# Mutating a nanobody against ribosomal silencing factor RsfS

The target is ribosomal silencing factor RsfS from Cytophagia: MKEKNQLVNSKKLSNIIAKSMKDKKAKEVSIINLEKIKNSICDYFVICSGNSGIQIDSIAENIEKKVFENTNEKPWKKEGEFNKEWLILDFVNVVAHIFLKEKRYHYNLDKLWGDGNNIIEK

The starting nanobody, numbered sequentially along its chain, is: QVQLQESGGGLVQPGGSLRLSCAASGSIKGALILGWYRQDPGKGRELVALISSIGGTNYAGSVKGRFTISRDNAKNTVYLEMSSLKPEDTAVYYCNAVMSVSGYNVGEFWGQGTQVTVSS

Computed backbone of the complex, before any changes:
Amino acid sequence: MKEKNQLVNSKKLSNIIAKSMKDKKAKEVSIINLEKIKNSICDYFVICSGNSGIQIDSIAENIEKKVFENTNEKPWKKEGEFNKEWLILDFVNVVAHIFLKEKRYHYNLDKLWGDGNNIIEK
Amino acid sequence: QVQLQESGGGLVQPGGSLRLSCAASGSIKGALILGWYRQDPGKGRELVALISSIGGTNYAGSVKGRFTISRDNAKNTVYLEMSSLKPEDTAVYYCNAVMSVSGYNVGEFWGQGTQVTVSS
Repeated sequence: MKEKNQLVNSKKLSNIIAKSMKDKKAKEVSIINLEKIKNSICDYFVICSGNSGIQIDSIAENIEKKVFENTNEKPWKKEGEFNKEWLILDFVNVVAHIFLKEKRYHYNLDKLWGDGNNIIEK
Repeated sequence: QVQLQESGGGLVQPGGSLRLSCAASGSIKGALILGWYRQDPGKGRELVALISSIGGTNYAGSVKGRFTISRDNAKNTVYLEMSSLKPEDTAVYYCNAVMSVSGYNVGEFWGQGTQVTVSS
């Protein structure tokens, strides 16, 4: 049996996610294009920072809502648990990352996942 | 649920070289961040080097230019090439993996550590 919610262009999905993050006042919103990276697990990362666990949860909820409204896609969900410092919403070809600000600085993510040519700041 | 096991530590003279290896029990291809940390007795762990899923790296200032982190996804192994070793590099070195596990979660996994001692 073939089940199909909706086929969505990964670039469009990444932009929907970034806008959803900004709607909830997320900071440092970036889209990282991974399409040209050999053996990458997805096409795009969309990354942002929040100031608190409450804001991070709000950002994640808005992303789920807006993506579903526009594409009929839902992310995988963990049963019963949230990571209050780093959340991931996995839409297969696009993965959203929501960091507590301090956790993001620890890793210097733009350097780790960007090469200076594949990052779009929003 | 990945298990990490470090090896390659030991005693080395100042100016010497060592290669640390960290074998993972499962695939590291999807790891978001892999890294090496080190720890002196009674102190917190200090970041040494990180490598991302796309090969980007970051090093602590004290080791930059002397240490190189790399990953071999086919062998599920992370390496730390250490050269020009100094007595202050003496520590237990820990491998670290940050991976998506399920749903919204990011899991952080640590090895048991390997001792590096730099002594004249």

Every structure and every judgment about binding here is a computed prediction, and none has been measured.

## Ser52→Arg/Ile54→Phe

The first mutant puts a long cation and an aromatic ring into CDR2. The starting nanobody cannot be placed reliably on RsfS, so neither old residue has contacts we can trust. The mutant ranks worse and is no easier to place, which leaves the loss unexplained. The starting design remains the parent sequence.

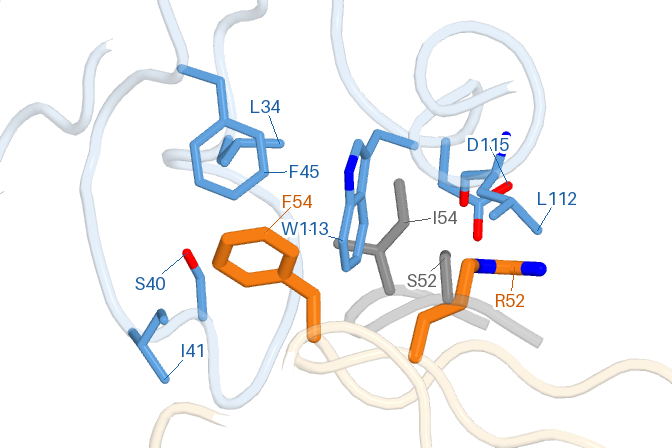
Ser52→Arg/Ile54→Phe near target Ile41, Leu112 and Trp113, with old side chains gray, new ones orange and target residues blue. Here and below, any dashes link polar atoms that lie close in one sampled model; the text counts only contacts that most of the models share.

## Ser52→Tyr/Gly56→Asn

Binder Ser52 now becomes aromatic, while Gly56, also without defined partners, gains an amide side chain. This pair is predicted to bind worse and is dropped. With the binding geometry still uncertain, we cannot tell which mutation is responsible.

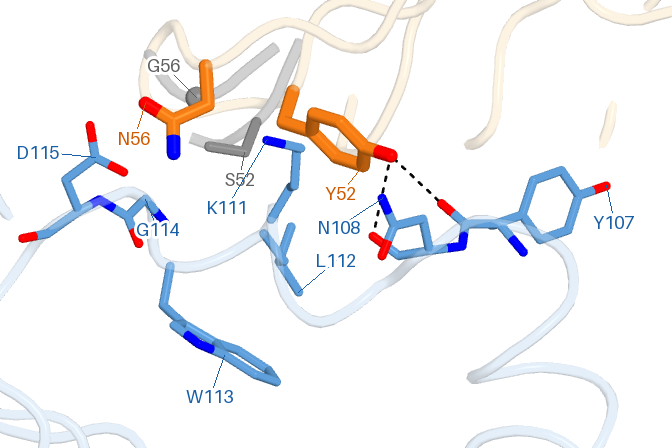
Ser52→Tyr/Gly56→Asn with target Tyr107, Lys111, Leu112 and Trp113.

## Asn58→Lys

Farther along CDR2, a neutral amide with no assignable contacts gives way to a flexible, positively charged side chain. The mutant ranks worse, so Asn58 stays. There is no dependable complex from which to read a cause.

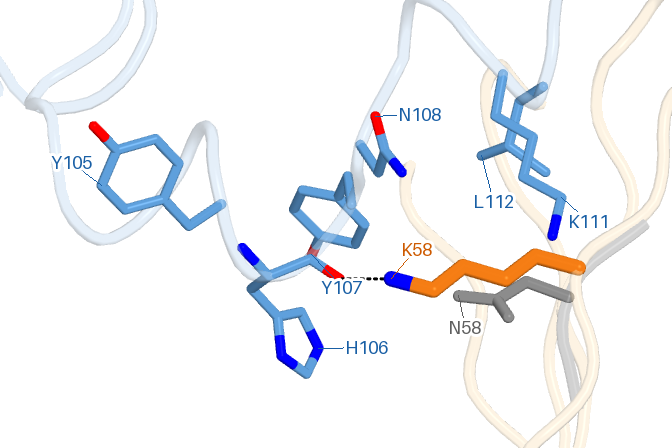
Asn58→Lys with target His106, Tyr107, Asn108 and Lys111.

## Ile54→Thr

Threonine keeps the branching of binder Ile54, whose partners are unresolved, but is smaller and more polar. The ranking hardly moves. The nanobody's placement remains doubtful, and the parent sequence is retained.

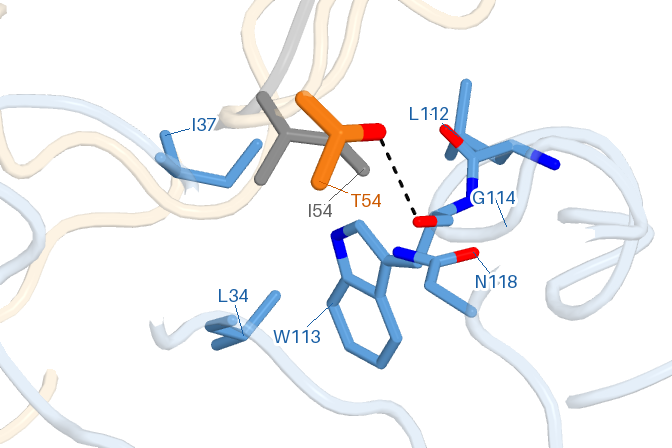
Ile54→Thr with target Leu34, Ile37 and Trp113.

## Leu32→Lys

In CDR1, Leu32 likewise has no established contacts, and this mutation exchanges its hydrophobic side chain for a charged one. Predicted binding is worse, and lysine is not kept. The model is again too uncertain to show why.

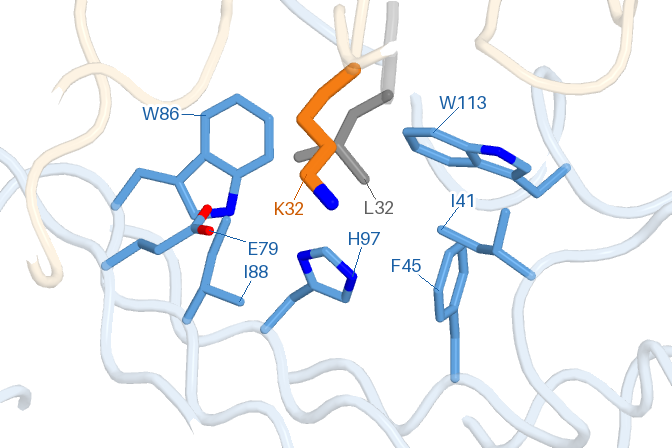
Leu32→Lys with target Phe45, Glu79, Trp86 and Ile88.

## Leu32→Phe

The same leucine, still without known partners, becomes a larger, flat hydrophobe. This mutant ranks better and becomes the parent sequence.

For the first time the nanobody settles into a credible position, with Phe32 nestled among target Phe45, Trp86, Ile88, His97 and Trp113. A phenyl ring probably fills this largely aromatic pocket more completely than leucine does. The cost of burying a charge there would also account for the result with lysine.

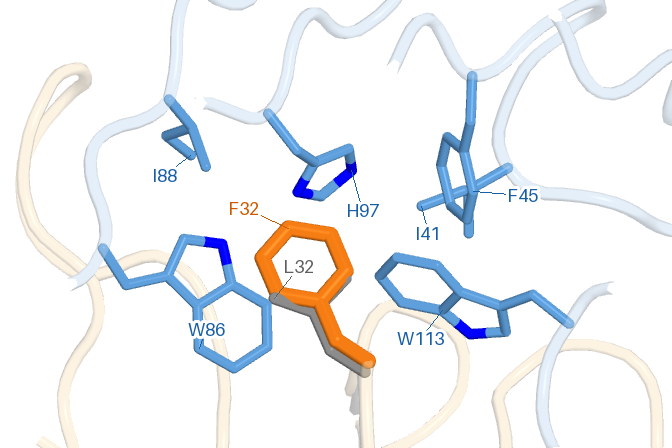
Leu32→Phe with target Phe45, Trp86, Ile88, His97 and Trp113.

## Gly103→Arg

Gly103 in CDR3 only grazes target Lys77, Ile88 and Leu89. With arginine in its place, the nanobody is predicted to bind better, and the mutation is carried forward.

Arg103 lies against target Trp76 and Asp90 and hydrogen-bonds to the Asp90 backbone, while neighboring binder Tyr104 also comes into contact with Trp76. The likely benefit is fuller coverage of that tryptophan together with the hydrogen bond. Despite the opposite charges, the contacts do not establish a salt bridge.

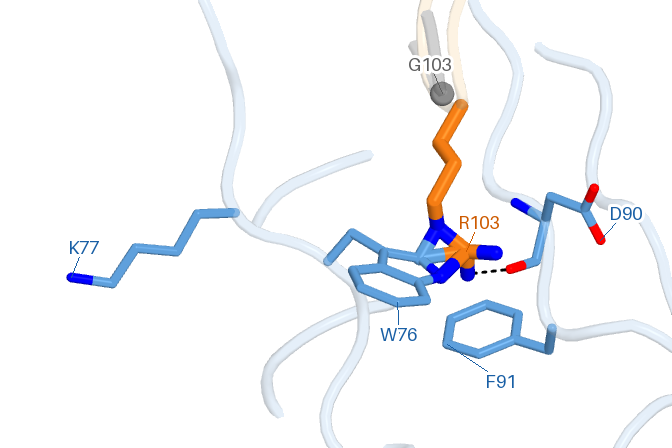
Gly103→Arg with target Trp76, Lys77 and Asp90.

## Ile54→Val

Binder Ile54 now rests on target Ile37 and Trp113, and valine shortens it by one carbon. The two versions rank about equally, so isoleucine stays. Valine reaches the same partners, suggesting that the extra carbon contributes little.

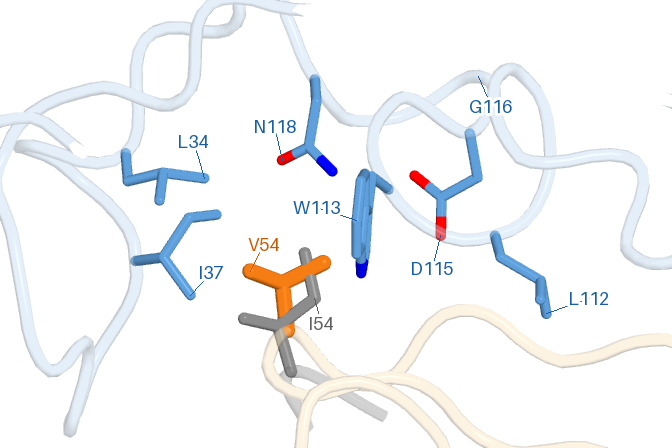
Ile54→Val with target Ile37, Leu112 and Trp113.

## Gly56→Trp/Thr57→Tyr

Two large aromatics enter CDR2, where Gly56 brushes target Leu112 and Thr57 makes only glancing contact with target Lys111 and Leu112. The mutant ranks far worse and is discarded.

It no longer has a reliable position on RsfS. The rings may be too bulky, or the loop may need the backbone freedom of glycine, but there are no trustworthy contacts to decide the matter.

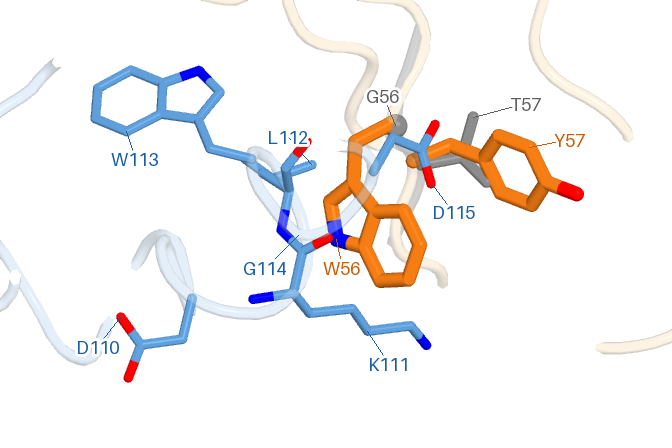
Gly56→Trp/Thr57→Tyr laid onto the parent sequence's pose, near target Lys111, Leu112 and Trp113.

## Tyr104→Phe

Tyr104 in CDR3 sits among target Trp76, Lys77, Lys78, Phe82 and Leu89. It hydrogen-bonds to target Glu64 and the Trp76 backbone, and its main chain pairs with that of target Ile88. Removing its hydroxyl gives better predicted binding, and Phe104 joins the parent sequence.

The ring contacts and main-chain pairing survive, while the hydrogen bonds to Glu64 and Trp76 go. Perhaps those bonds do not repay the cost of stripping water from the hydroxyl. Distant changes complicate that reading: binder Ile33 shifts from target Trp86 to Trp113, binder Ser52 also meets Trp113, and binder Asn58 lets go of target Tyr107 and Leu112.

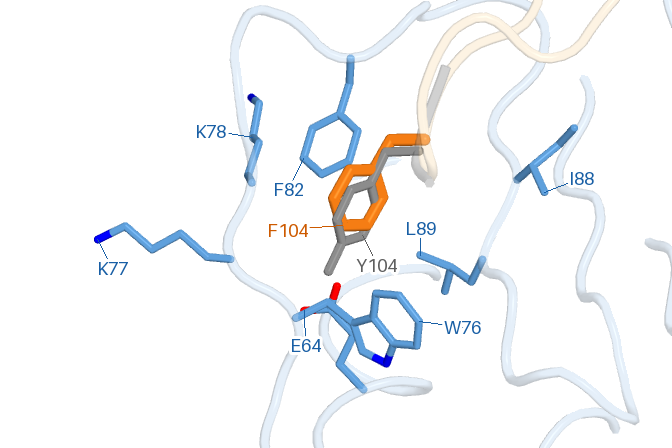
Tyr104→Phe with target Glu64, Trp76, Lys78, Phe82 and Leu89.

## Leu50→Phe/Asn58→Leu

In CDR2, Leu50 contacts target Tyr107 and Leu112, and Asn58 leans on target Lys111. Making the first aromatic and the second nonpolar yields a mutant that ranks better, and both mutations are kept.

Phe50 adds target His106 to the old partners, and Leu58 adds target Asn108. In CDR1, the Phe32 backbone gains a hydrogen bond to target Trp113, while Ile33 leaves that residue for target Trp86 and Leu109. More nonpolar surface against this mostly helical stretch plausibly helps, though neither mutation can be credited alone.

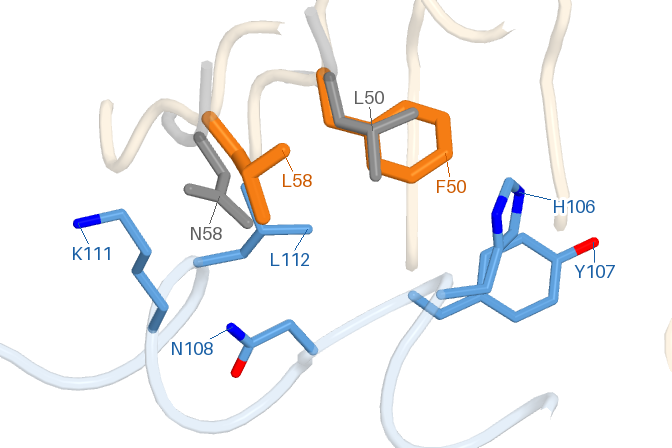
Leu50→Phe/Asn58→Leu with target His106, Tyr107, Asn108, Lys111 and Leu112.

## Ser52→Asn

Binder Ser52 tucks against target Leu112 and Trp113 and hydrogen-bonds to the Leu112 backbone. The somewhat larger asparagine is predicted to bind far worse, so serine remains.

Asn52 preserves the hydrogen bond and the Trp113 contact but loses the packing with Leu112, while binder Val98 picks up target Tyr107. The site seems to prefer a very small side chain, although these modest changes do not fully explain so large a drop.

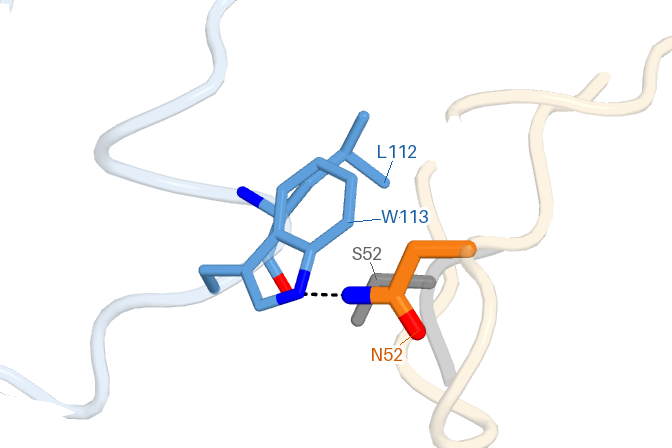
Ser52→Asn with target Leu112 and Trp113.

## Leu58→Tyr

Binder Leu58, which lies along target Asn108 and Lys111, is exchanged for tyrosine. The result ranks far worse, leaving the parent sequence unchanged.

Tyr58 keeps Asn108 but trades Lys111 for target Leu112. Meanwhile, target Trp113 loses its packing with binder Ser52 and gains it with binder Phe32. The rigid ring may be nudging CDR2 out of its close fit.

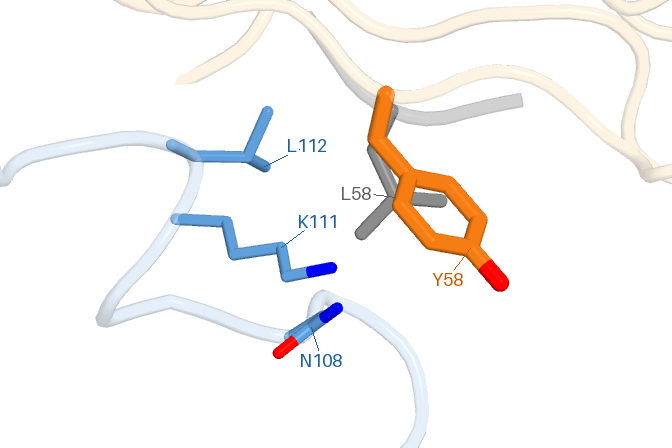
Leu58→Tyr with target Asn108, Lys111 and Leu112.

## Phe32→Leu/Phe50→Tyr

This mutant restores the original leucine in CDR1 and adds a hydroxyl in CDR2. Beforehand, Phe32 touches target Ile41, Phe45, Trp86, Ile88, Val95 and His97, and Phe50 touches target His106, Tyr107 and Leu112. Predicted binding is far worse, and both phenylalanines stay.

Leu32 keeps the backbone hydrogen bond to target Trp113 but no longer reaches Ile41, Ile88 or Val95, and Tyr50 hydrogen-bonds to His106. Binder Asn105 also loses its packing with target Phe82, and binder Glu108 its bond to target Tyr107. An underfilled pocket fits the earlier single mutation at position 32, but Tyr50 may share the blame.

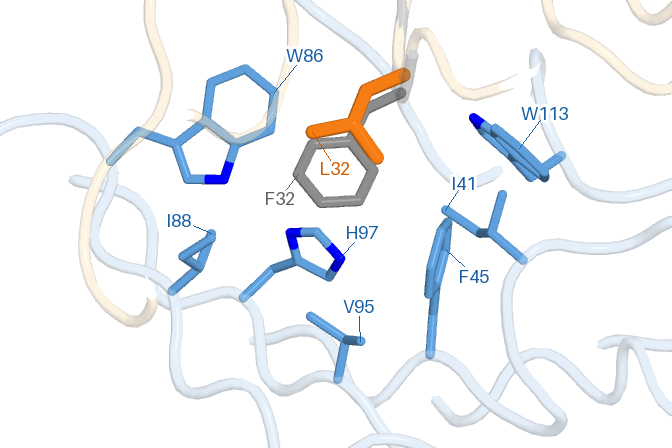
Phe32→Leu with target Ile41, Phe45, Trp86, Ile88 and Val95.

## Lys29→Leu/Gly30→Asn

Lys29 and Gly30 in CDR1 each just skim target Ile41. The mutations remove a charge from one and give the other a side chain. Together they rank better and pass into the parent sequence.

Asn30 now sits against Ile41, whereas Leu29 remains peripheral, and the bond from binder Glu108 to target Tyr107 disappears, so it looks dispensable. Closer packing, a stiffer loop or the lost charge could each contribute, and this mutant does not separate them.

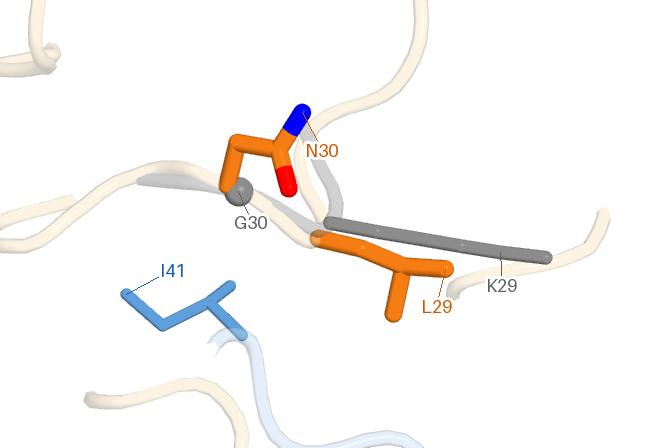
Lys29→Leu/Gly30→Asn with target Ile41.

## Ile33→Arg/Phe50→Met

Binder Ile33 fits against target Trp86, Tyr107 and Leu109, and binder Phe50 at this stage covers target Tyr107 and Leu112. With arginine and methionine in their places, the nanobody is predicted to bind far worse, and neither is adopted.

The complex becomes too uncertain to assign contacts. A charge entering a hydrophobic patch is a reasonable suspect, as is the loss of the ring at position 50.

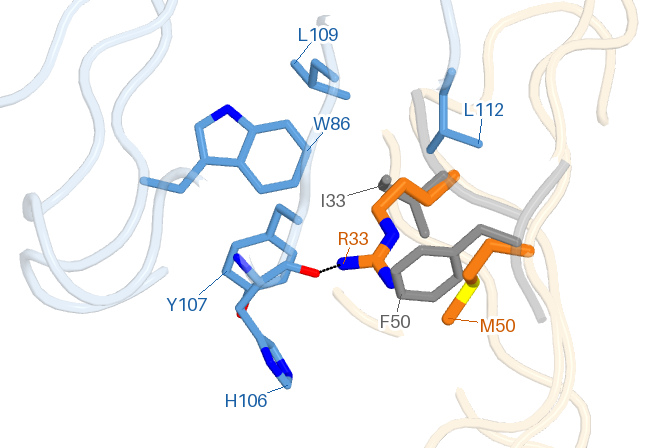
Ile33→Arg/Phe50→Met with target Trp86, Tyr107, Leu109 and Leu112.

## Leu58→Tyr/Arg103→Ile

Tyrosine again replaces binder Leu58 beside target Asn108 and Lys111. Isoleucine replaces binder Arg103, which lies on target Trp76 and pairs its backbone with that of target Asp90. This mutant ranks far worse and is set aside.

No convincing binding geometry remains. Tyr58 was already damaging alone, so we cannot say what Ile103 adds to the loss.

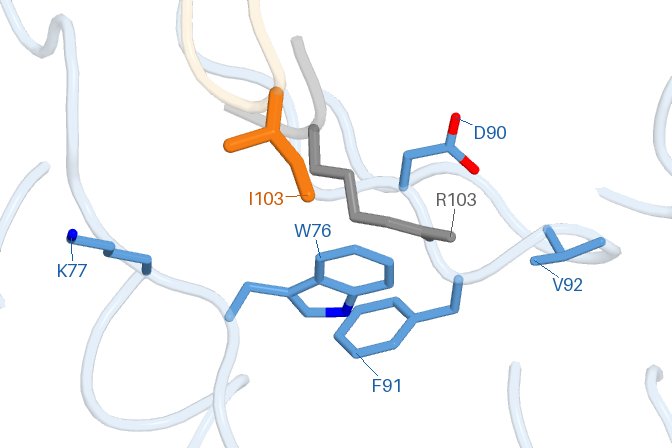
Arg103→Ile with target Trp76, Lys77 and Asp90.

## The final design and what RsfS favors

The best design carries Lys29→Leu/Gly30→Asn/Leu32→Phe/Leu50→Phe/Asn58→Leu/Gly103→Arg/Tyr104→Phe. It ranks far better than the start, and its interface is predicted with confidence.

Its sequence is: QVQLQESGGGLVQPGGSLRLSCAASGSILNAFILGWYRQDPGKGRELVAFISSIGGTLYAGSVKGRFTISRDNAKNTVYLEMSSLKPEDTAVYYCNAVMSVSRFNVGEFWGQGTQVTVSS

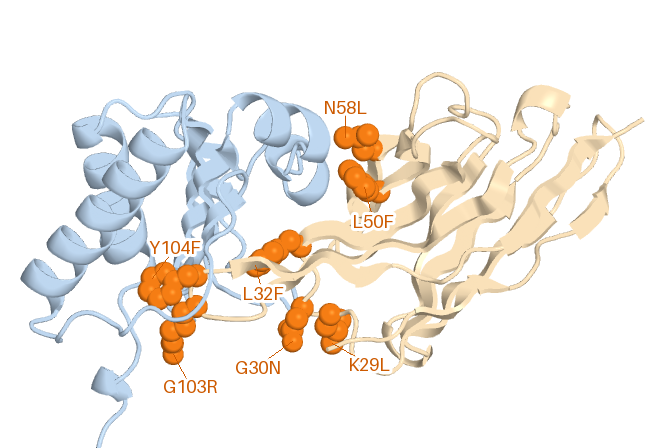
The whole final complex, with RsfS pale blue, the nanobody pale orange and side chains that differ from the start as orange spheres.

The predictions favor a largely hydrophobic interface spread over all three loops. CDR1 does best with phenylalanine at 32, in the pocket formed by target Ile41, Phe45, Trp86, Ile88 and His97, and nonpolar Ile33 alongside. CDR3 does best with phenylalanine at 104 and arginine at 103, covering target Trp76 while their backbones bond to target Ile88 and Asp90. The choices at 32, 103 and 104 each rest on a single mutation.

In CDR2, the models favor a small serine at 52 against target Leu112 and Trp113, and accept isoleucine or valine at 54. Binder Phe50 and Leu58 are supported as a pair, as are Leu29 and Asn30. Untested binder residues complete the surface: framework Tyr37 bonds to target His106, Ser53 meets target Trp113, Val98 and Val106 cover target Trp86, and Asn105 bonds to the backbone of target Glu81 and Asn83.

The predictions disfavor lysine or leucine at binder position 32, asparagine at 52, lysine or tyrosine at 58, and the hydroxyl at 104. They also argue against paired aromatics at 56 and 57, and against Arg33 combined with Met50. On this surface, a close fit appears to count for more than extra bulk or extra side-chain hydrogen bonds.